# Designing a minibinder for FlgN

The target is the flagellar protein FlgN from Bacillaceae.

Target sequence: MKSEKLIDTLNKLLALHQSLHKLGTQKTEVIKKGDIEALSSILKDENKHVMAINKLEEERKQQVMRLVSGHAIKGDEPTLTDVIEGLSSEEADKLVSLRDQLYTQLEELKSINTLNQELVYSSLQFVNYSLDLLMPRTQNMNYNKPTNKGQAEPVKRSVFDSKA

Starting binder sequence: ERERERRRREIEELAEEAKKIAKKNKDMKPEIERFFDLISLLASSGDPETALLFLLFIVASFATSSVTEEAMESLDVRR

Co-folded model of the target and the binder:
């Protein structure tokens, strides 16, 4: 079949994204615990998956280009949908199924990524507010603030404020 | 002492990686930049473990975002 290599590549991509979703779920619990060593291990595993995905995505792009009857695709690169439109109904049905499965998995992965990002932002905001109570940020900002105003000659503004 | 210095180097390396990620993910850039000031304050005010933890959180939270967005665009451009 003309699309056999593409189907194989998409199956590998699907498996890698499923594994990334599992790592993302584990990451949520590790973030809650504040376990630096476990989080570092998850990051290393994620980077290995990203490297494998990037390699497979390059292979997929080349396979898509060979299957499309021309490079006269408007805009950007040809897509999986462009390939599907040019195939027999049997090959097209298989690719549509894989596209739909991969898209669903990517949406789930995007959802877990968003959750983990929100958890990190909430943790940082809490620490920031706690530090403001113990070490007021206005005092720290004043130590850093005058340098830029002096460089841009905001001394004129300070003199104006004194007149007020 | 050598452990503190290694920890500081780790913080610097992760901060640079987190800044690269923020550049790639412009939608999240303002939030990440404000957090870098906080993380730097934590590292300089005597809590480098917490600074390292949050830098690692940021890097790990965005590690797969770019590849996920690119993959979705490859599947869904036909509309």
């Amino acid at each position: 079949m003309k699309s056999e290599k593409l189907i194989d590549t998409l199956n590998k991509l699907l498996a890698l994204h499923q594994s990334l979703h599992k790592l993302g779920t584990q990451k949520t619990e590790v973030i809650k615990k504040g376990d630096i060593e476990a989080l570092s291990s998850i990051l290393k595993d994620e980077n290995k998956h990203v490297m494998a995905i990037n390699k497979l995505e390059e292979e997929r792009k080349q396979q898509v280009m060979r299957l499309v009857s021309g490079h006269a695709i408007k805009g950007d690169e040809p897509t999986l949908t462009d390939v599907i439109e040019g195939l027999s109904s049997e090959e097209a049905d298989k690719l549509v199924s894989l596209r739909d499965q991969l898209y669903t998995q990517l949406e789930e992965l995007k959802s877990i990524n968003t959750l983990n990002q929100e958890l990190v932002y909430s943790s940082l905001q809490f620490v920031n507010y706690s530090l403001d109570l113990l070490m007021p940020r206005t005092q720290n900002m004043n130590y850093n603030k005058p340098t830029n105003k002096g460089q841009a000659e905001p001394v004129k503004r300070s003199v104006f404020d004194s007149k007020a | 002492e050598r452990e503190r210095e290694r920890r500081r180097r780790e913080i610097e390396e992760l901060a640079e990686e987190a800044k690269k990620i923020a550049k790639k993910n412009k939608d999240m850039k303002p939030e990440i930049e404000r957090f870098f000031d906080l993380i730097s304050l934590l590292a300089s005010s005597g809590d480098p473990e917490t600074a390292l933890l949050f830098l690692l959180f940021i890097v790990a939270s965005f590690a797969t975002s770019s590849v996920t967005e690119e993959a979705m665009e490859s599947l869904d451009v036909r509309r």

All structures and binding outcomes here come from computation, not measurement.

## Round 1

What do the binder mutations S45F, A63W and V77T do together? S45 and V77 have no stable partners, while A63 grazes target L43, E46 and V50.

Prediction: The variant ranks worse and cannot be placed reliably on FlgN. Tryptophan may be too large for position 63, though any of the mutations could be responsible. The starting sequence remains the working design.

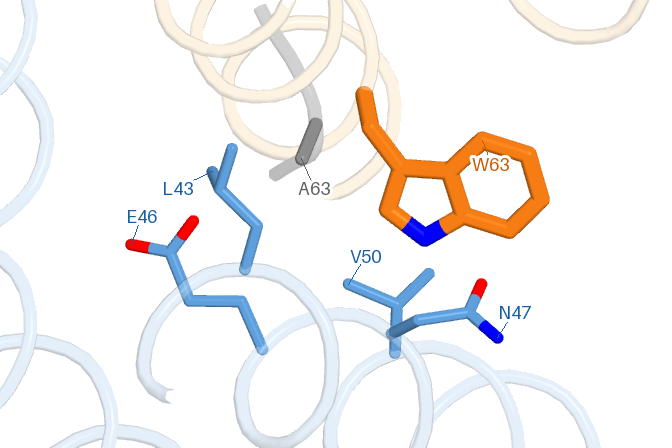
A63W beside target L43, E46, N47 and V50, with the old side chain gray, the new one orange and target residues blue. Only one of the repeated predictions is pictured each time, with dashes for its possible hydrogen bonds; only those that persist from model to model count as bonds in the text.

## Round 2

How does the binder fare with F35G, A63Y and T68Y? F35 lies against target Y121, L124 and Q125, A63 only skims the surface, and T68 meets target L109.

Prediction: It is a poorer predicted binder, with no dependable pose, and is set aside. Glycine strips away an aromatic contact and tends to loosen helices, while the tyrosines may crowd the interface.

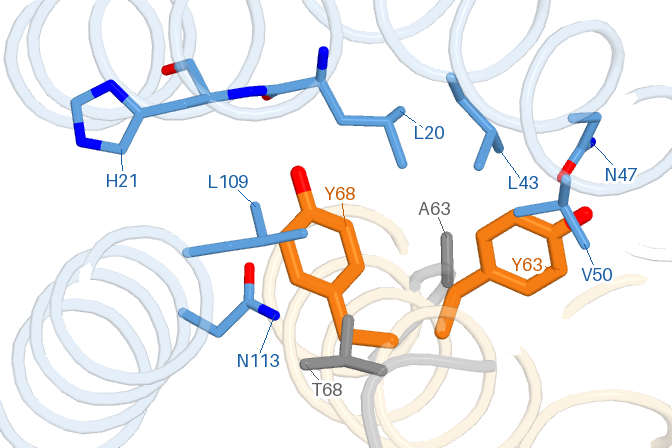
T68Y and A63Y overlaid on the earlier pose, near target L20, L43, V50, L109 and N113.

## Round 3

What follows from F62H and L75M? In the binder's third helix, F62 touches target Q117, and L75 sits among target R99, L102 and Y103.

Prediction: The pair is predicted to weaken binding and is dropped. No convincing complex emerges, perhaps because polar histidine or flexible methionine fits less well than the residue it replaces.

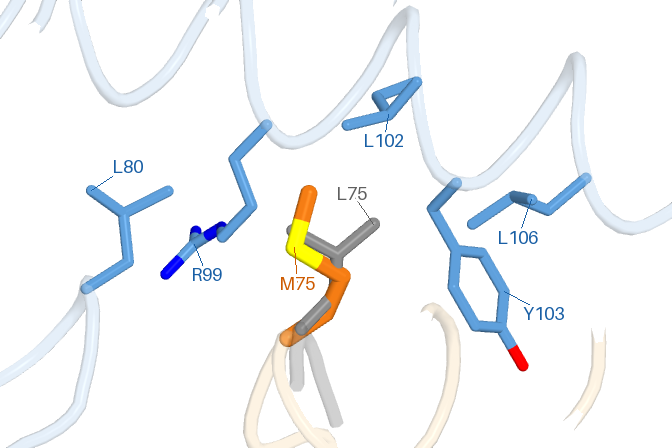
L75M among target L80, R99, L102, Y103 and L106.

## Round 4

Binder V59, also in the third helix, rests against target L43. What does V59F do alone?

Prediction: It ranks worse, leaving the binder's placement uncertain, so valine stays. There may be too little room here for an aromatic ring.

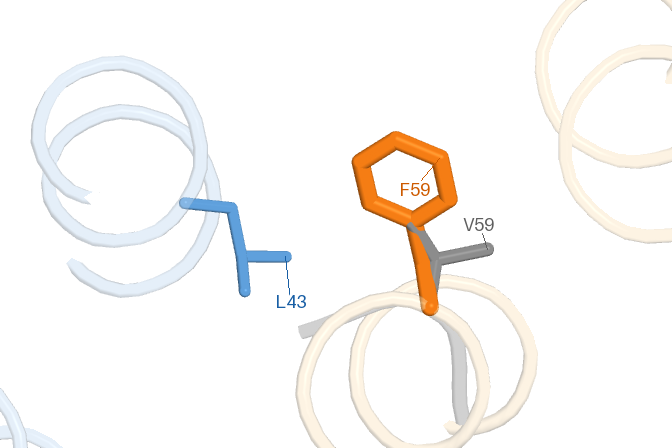
V59F next to target L43.

## Round 5

S45, in the binder's second helix, makes no lasting contact with FlgN. What is the effect of S45K?

Prediction: This is a far better predicted binder and becomes the working design. K45 has no stable partner either, so its contacts do not explain the gain. Elsewhere, binder E31 picks up target L124, Q125 and a hydrogen bond to N128, while binder F35 and L38 lose some contacts.

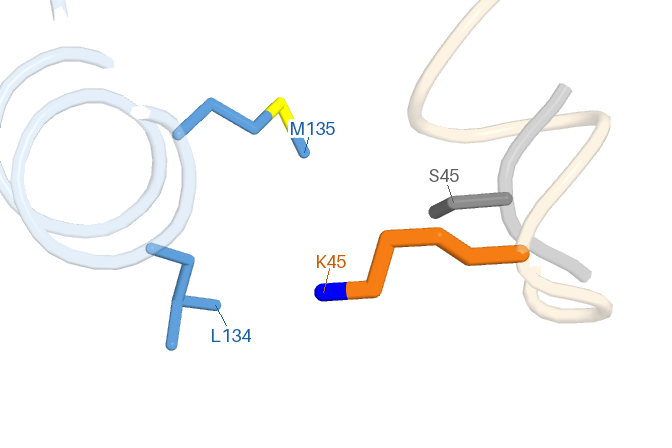
S45K near target L134 and M135, with the old binder overlaid on the new pose.

## Round 6

What happens with L56R and T68I in the third helix? L56 currently touches target L39 and S40, and T68 touches target L109.

Prediction: The variant ranks better, and both mutations are carried forward. I68 reaches target L106, L109 and K110, while R56 only brushes target S40 and L43. The binder shifts, bringing its R34 to target Y121 and its F35 to target Q117 and V120. Isoleucine plausibly suits the leucine patch better than polar threonine, but its effect is not isolated.

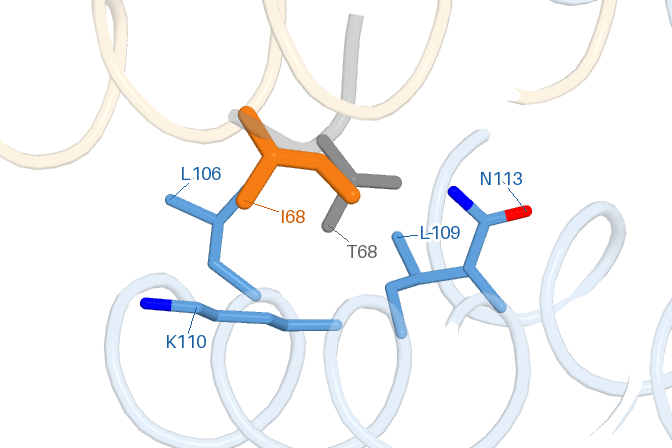
T68I beside target L106, L109, K110 and N113.

## Round 7

Binder F36 has no regular partner, and A71 lies against target L106. How do F36I and A71V change the ranking?

Prediction: The design ranks far worse, and neither is kept. I36 stays out of contact, while V71 retains target L106 and adds E57. Both new side chains branch close to the backbone, which may destabilize their helices, and losing F36 could disturb the binder's own packing.

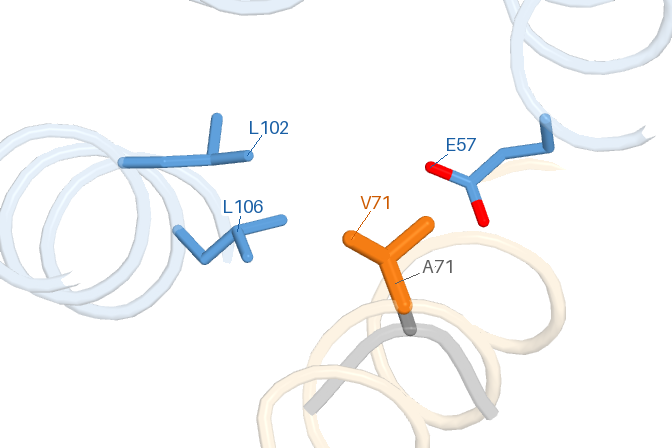
A71V with target E57, L102 and L106.

## Round 8

What does I68D do at the position touching target L106, L109 and K110?

Prediction: It is predicted to weaken binding greatly, and no reliable pose remains. Despite the nearby lysine, burying a charged carboxylate against leucines is probably too costly. The working design keeps I68.

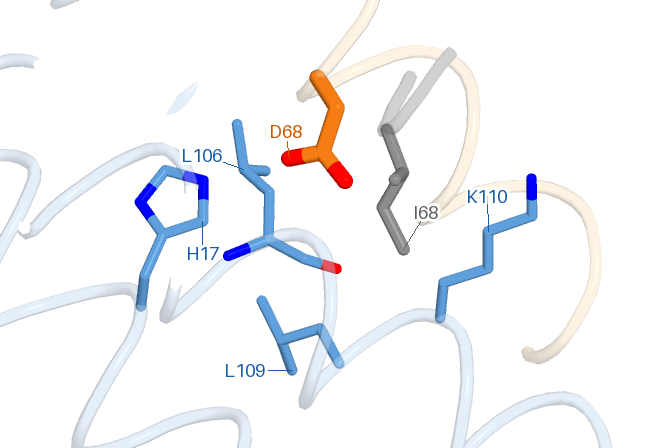
I68D overlaid on the earlier pose, near target H17, L106, L109 and K110.

## Round 9

Where do S40R, S61N and R79Q leave the binder? S40 and R79 lack steady partners, whereas S61 hydrogen-bonds to target N113 and Q117.

Prediction: It ranks about the same, so the working design stands. R40 and Q79 remain unengaged. N61 bonds to target N113, including its backbone, but binder positions 61 and 65 both lose their bonds to target Q117. These changes may roughly cancel.

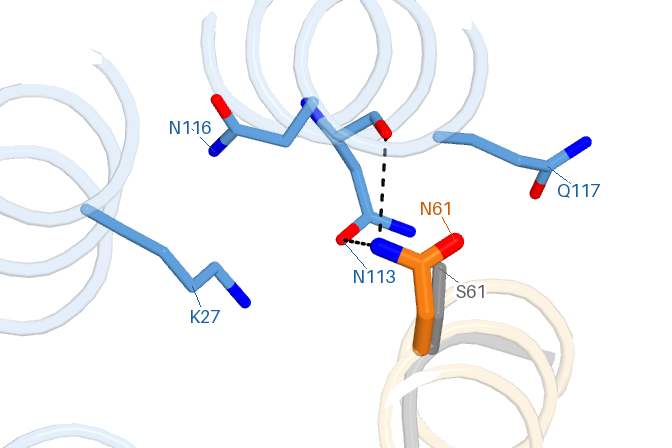
S61N among target K27, N113, N116 and Q117.

## Round 10

What comes of combining L38Q, L42I and S65A? L38 touches target Y121, L124 and Q125, L42 touches target V127, and both backbones bond to target N128. S65 hydrogen-bonds to target N113 and Q117.

Prediction: The combination is predicted to strengthen binding and joins the working design. Q38 gives up target Q125 but adds a hydrogen bond to N128, and I42 spreads across target V127, N128 and L131. A65 merely grazes target N113. A closer fit around target N128 may outweigh serine's lost bonds, though no single mutation can take the credit.

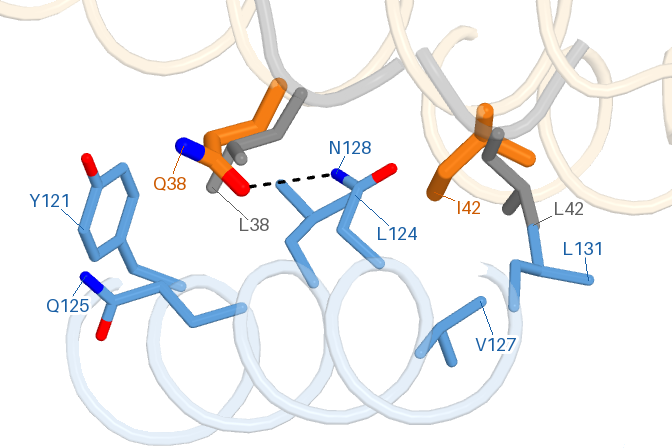
L38Q and L42I facing target Y121, L124, Q125, V127, N128 and L131.

## Round 11

Binder S61 still bonds to target N113 and Q117, and M72 lies across target Y103, L106 and E107. How do S61L and M72K fare?

Prediction: The result is a far poorer predicted binder and is discarded. L61 trades side-chain hydrogen bonds for packing against target N116, Q117 and V120. K72 keeps methionine's neighbors and forms a salt bridge with target E107, but sits near the like charge of target K110. Repulsion, or charge on a partly nonpolar patch, may cost more than the bridge provides.

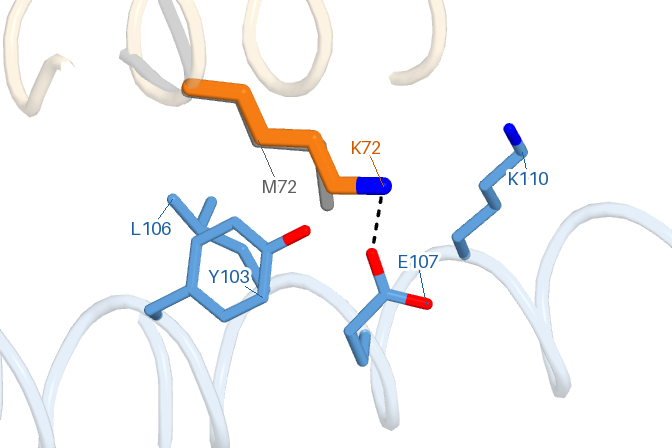
M72K beside target Y103, L106, E107 and K110.

## Round 12

What if S61L comes with T64I and R79Q instead? S61 has the same bonds as before, T64 touches target N113, and R79 now reaches target K74.

Prediction: The ranking hardly moves, and the mutations are not adopted. L61 packs as in round 11, I64 adds target L20, E46 and L109, and Q79 loses contact. Leucine seems tolerable at position 61, which points to M72K as the likelier problem in round 11, without proving it.

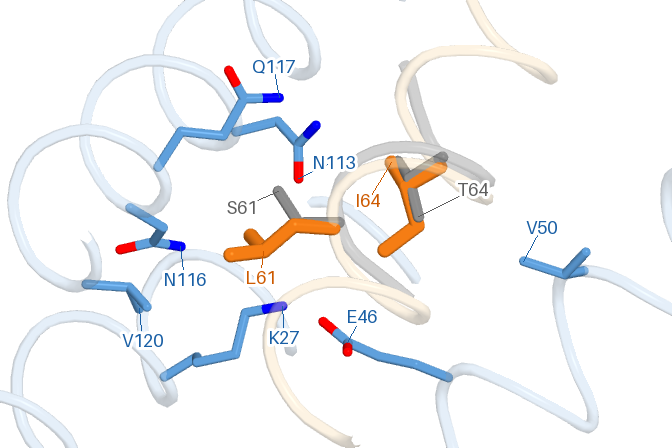
S61L and T64I with target K27, E46, V50, N113, N116, Q117 and V120.

## Round 13

How does the binder respond to F35L, I42V and L53Q? F35 spans target Q117, V120, Y121 and L124; I42 meets target V127, N128 and L131; and L53 touches target I36.

Prediction: It ranks far worse, so the working design is unchanged. L35 retains only target Y121, and V42 loses target L131. Q53 keeps target I36 and gains a hydrogen bond to target S40. The smaller side chains at 35 and 42 probably cover the nonpolar surface less well.

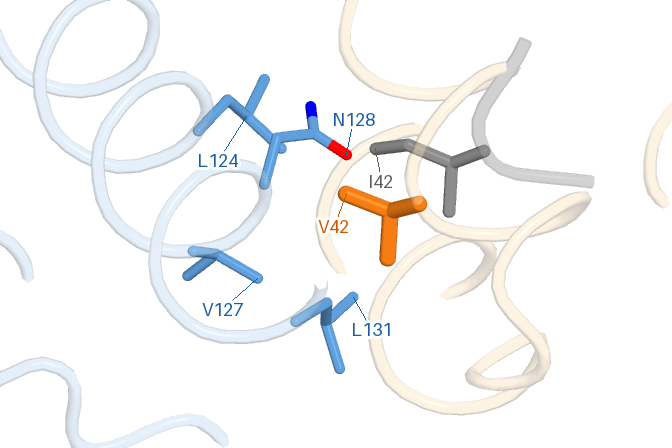
I42V near target L124, V127, N128 and L131.

## Round 14

Binder R34 leans on target Y121, while F54 covers target V120, S123, L124 and V127. What do R34K and F54K bring?

Prediction: They are predicted to weaken binding sharply and are left behind. In a shifted pose, K34 touches target N128 and forms a salt bridge with D132, while K54 only hydrogen-bonds to target S123. These polar contacts seem a poor substitute for the ring's hydrophobic packing.

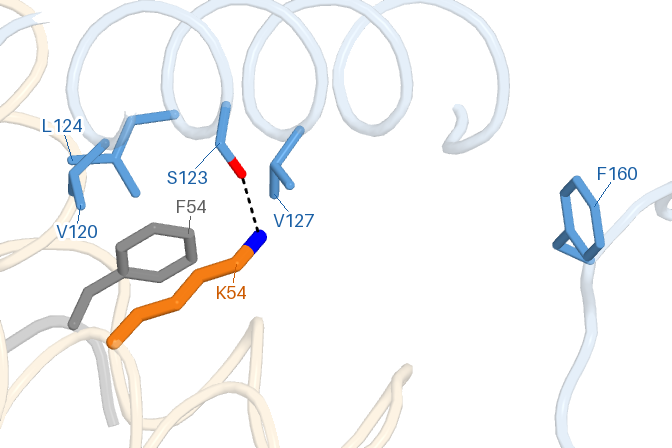
F54K with target V120, S123, L124, V127 and F160.

## Round 15

What is the result of K45R, I68V and D76G? By now K45 hydrogen-bonds to target N128, touches L131 and M135, and forms a salt bridge with D132. I68 meets target L106, L109 and K110. D76, in the binder's tail, contacts target T79 and T81 near the negative D82.

Prediction: Predicted binding is essentially unchanged, and the working design stays. R45 preserves the salt bridge but approaches the positive target R137. V68 keeps both leucines. G76 gives up most contact, perhaps offset by relief from charge repulsion.

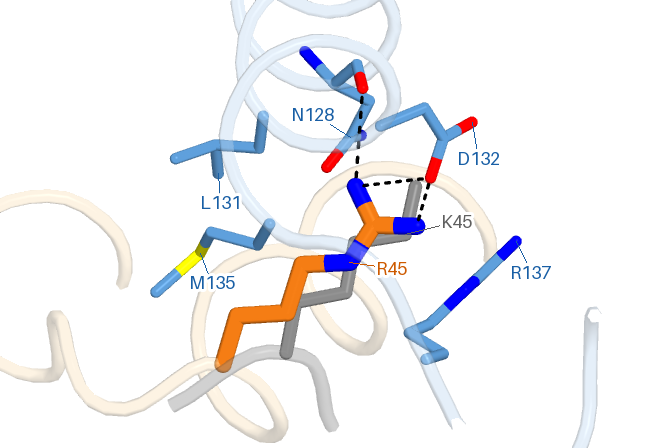
K45R among target N128, L131, D132, M135 and R137.

## Round 16

How do K45L, F54M and S61Q compare with the working design? K45 engages target N128, L131, D132 and M135, F54 covers the patch around target L124, and S61 bonds to target N113 and Q117.

Prediction: The variant ranks far worse and is not kept. L45 touches only target L131, and M54 only target V120 and L124, while Q61 bonds to target K27 and N113. Since position 61 has tolerated other residues, the lost salt bridge and aromatic ring are likelier causes.

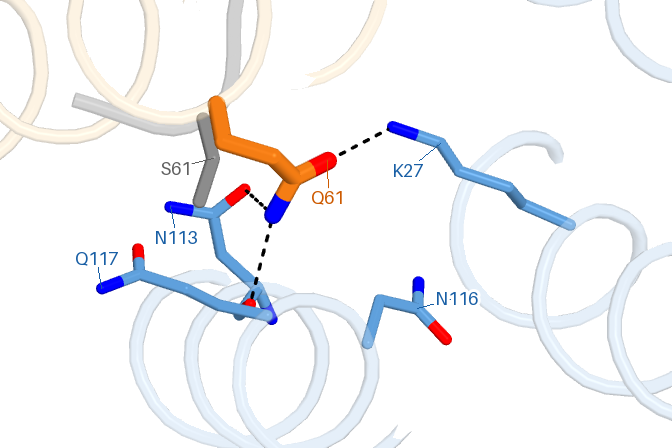
S61Q beside target K27, N113, N116 and Q117.

## The resulting design

The best design is the one from round 10, carrying L38Q, L42I, S45K, L56R, S65A and T68I. It ranks far better than the start, and its interface is modelled with confidence.

Final sequence: ERERERRRREIEELAEEAKKIAKKNKDMKPEIERFFDQISLIASKGDPETALLFLRFIVASFATASVIEEAMESLDVRR

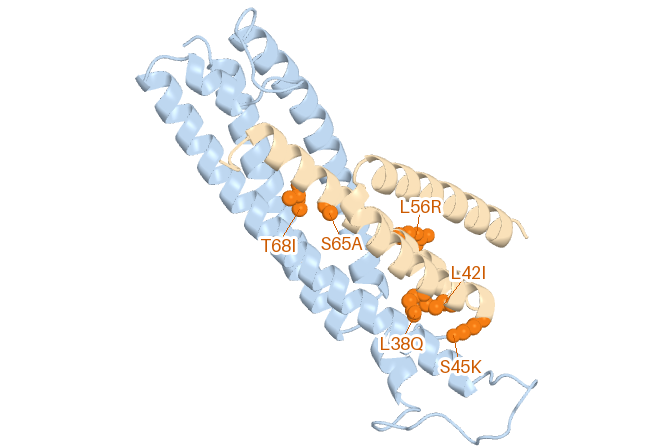
The final complex, with FlgN pale blue, the binder pale orange and side chains that differ from the start as orange spheres.

## What FlgN wants from a binder

The predictions favor hydrophobic coverage of two target patches. Binder F35, I42 and F54 cover the stretch from target V120 to L131, with binder F57 alongside. Binder I68, A71, M72 and L75 cover the stretch from target L102 to L109. Aromatic rings appear preferable at 35 and 54, and isoleucine or valine at 68.

Around these patches, the favored polar contacts are binder Q38 with target N128, lysine or arginine at binder 45 with target D132, and the unvaried binder E69 with target K110. Binder positions 61 and 79 seem more forgiving.

The predictions argue most directly against aspartate at binder 68 and phenylalanine at 59. Less certainly, because the mutations came in groups, they disfavor lysine at 54 or 72, larger side chains at 63 or 71, and smaller ones at 35 or 42.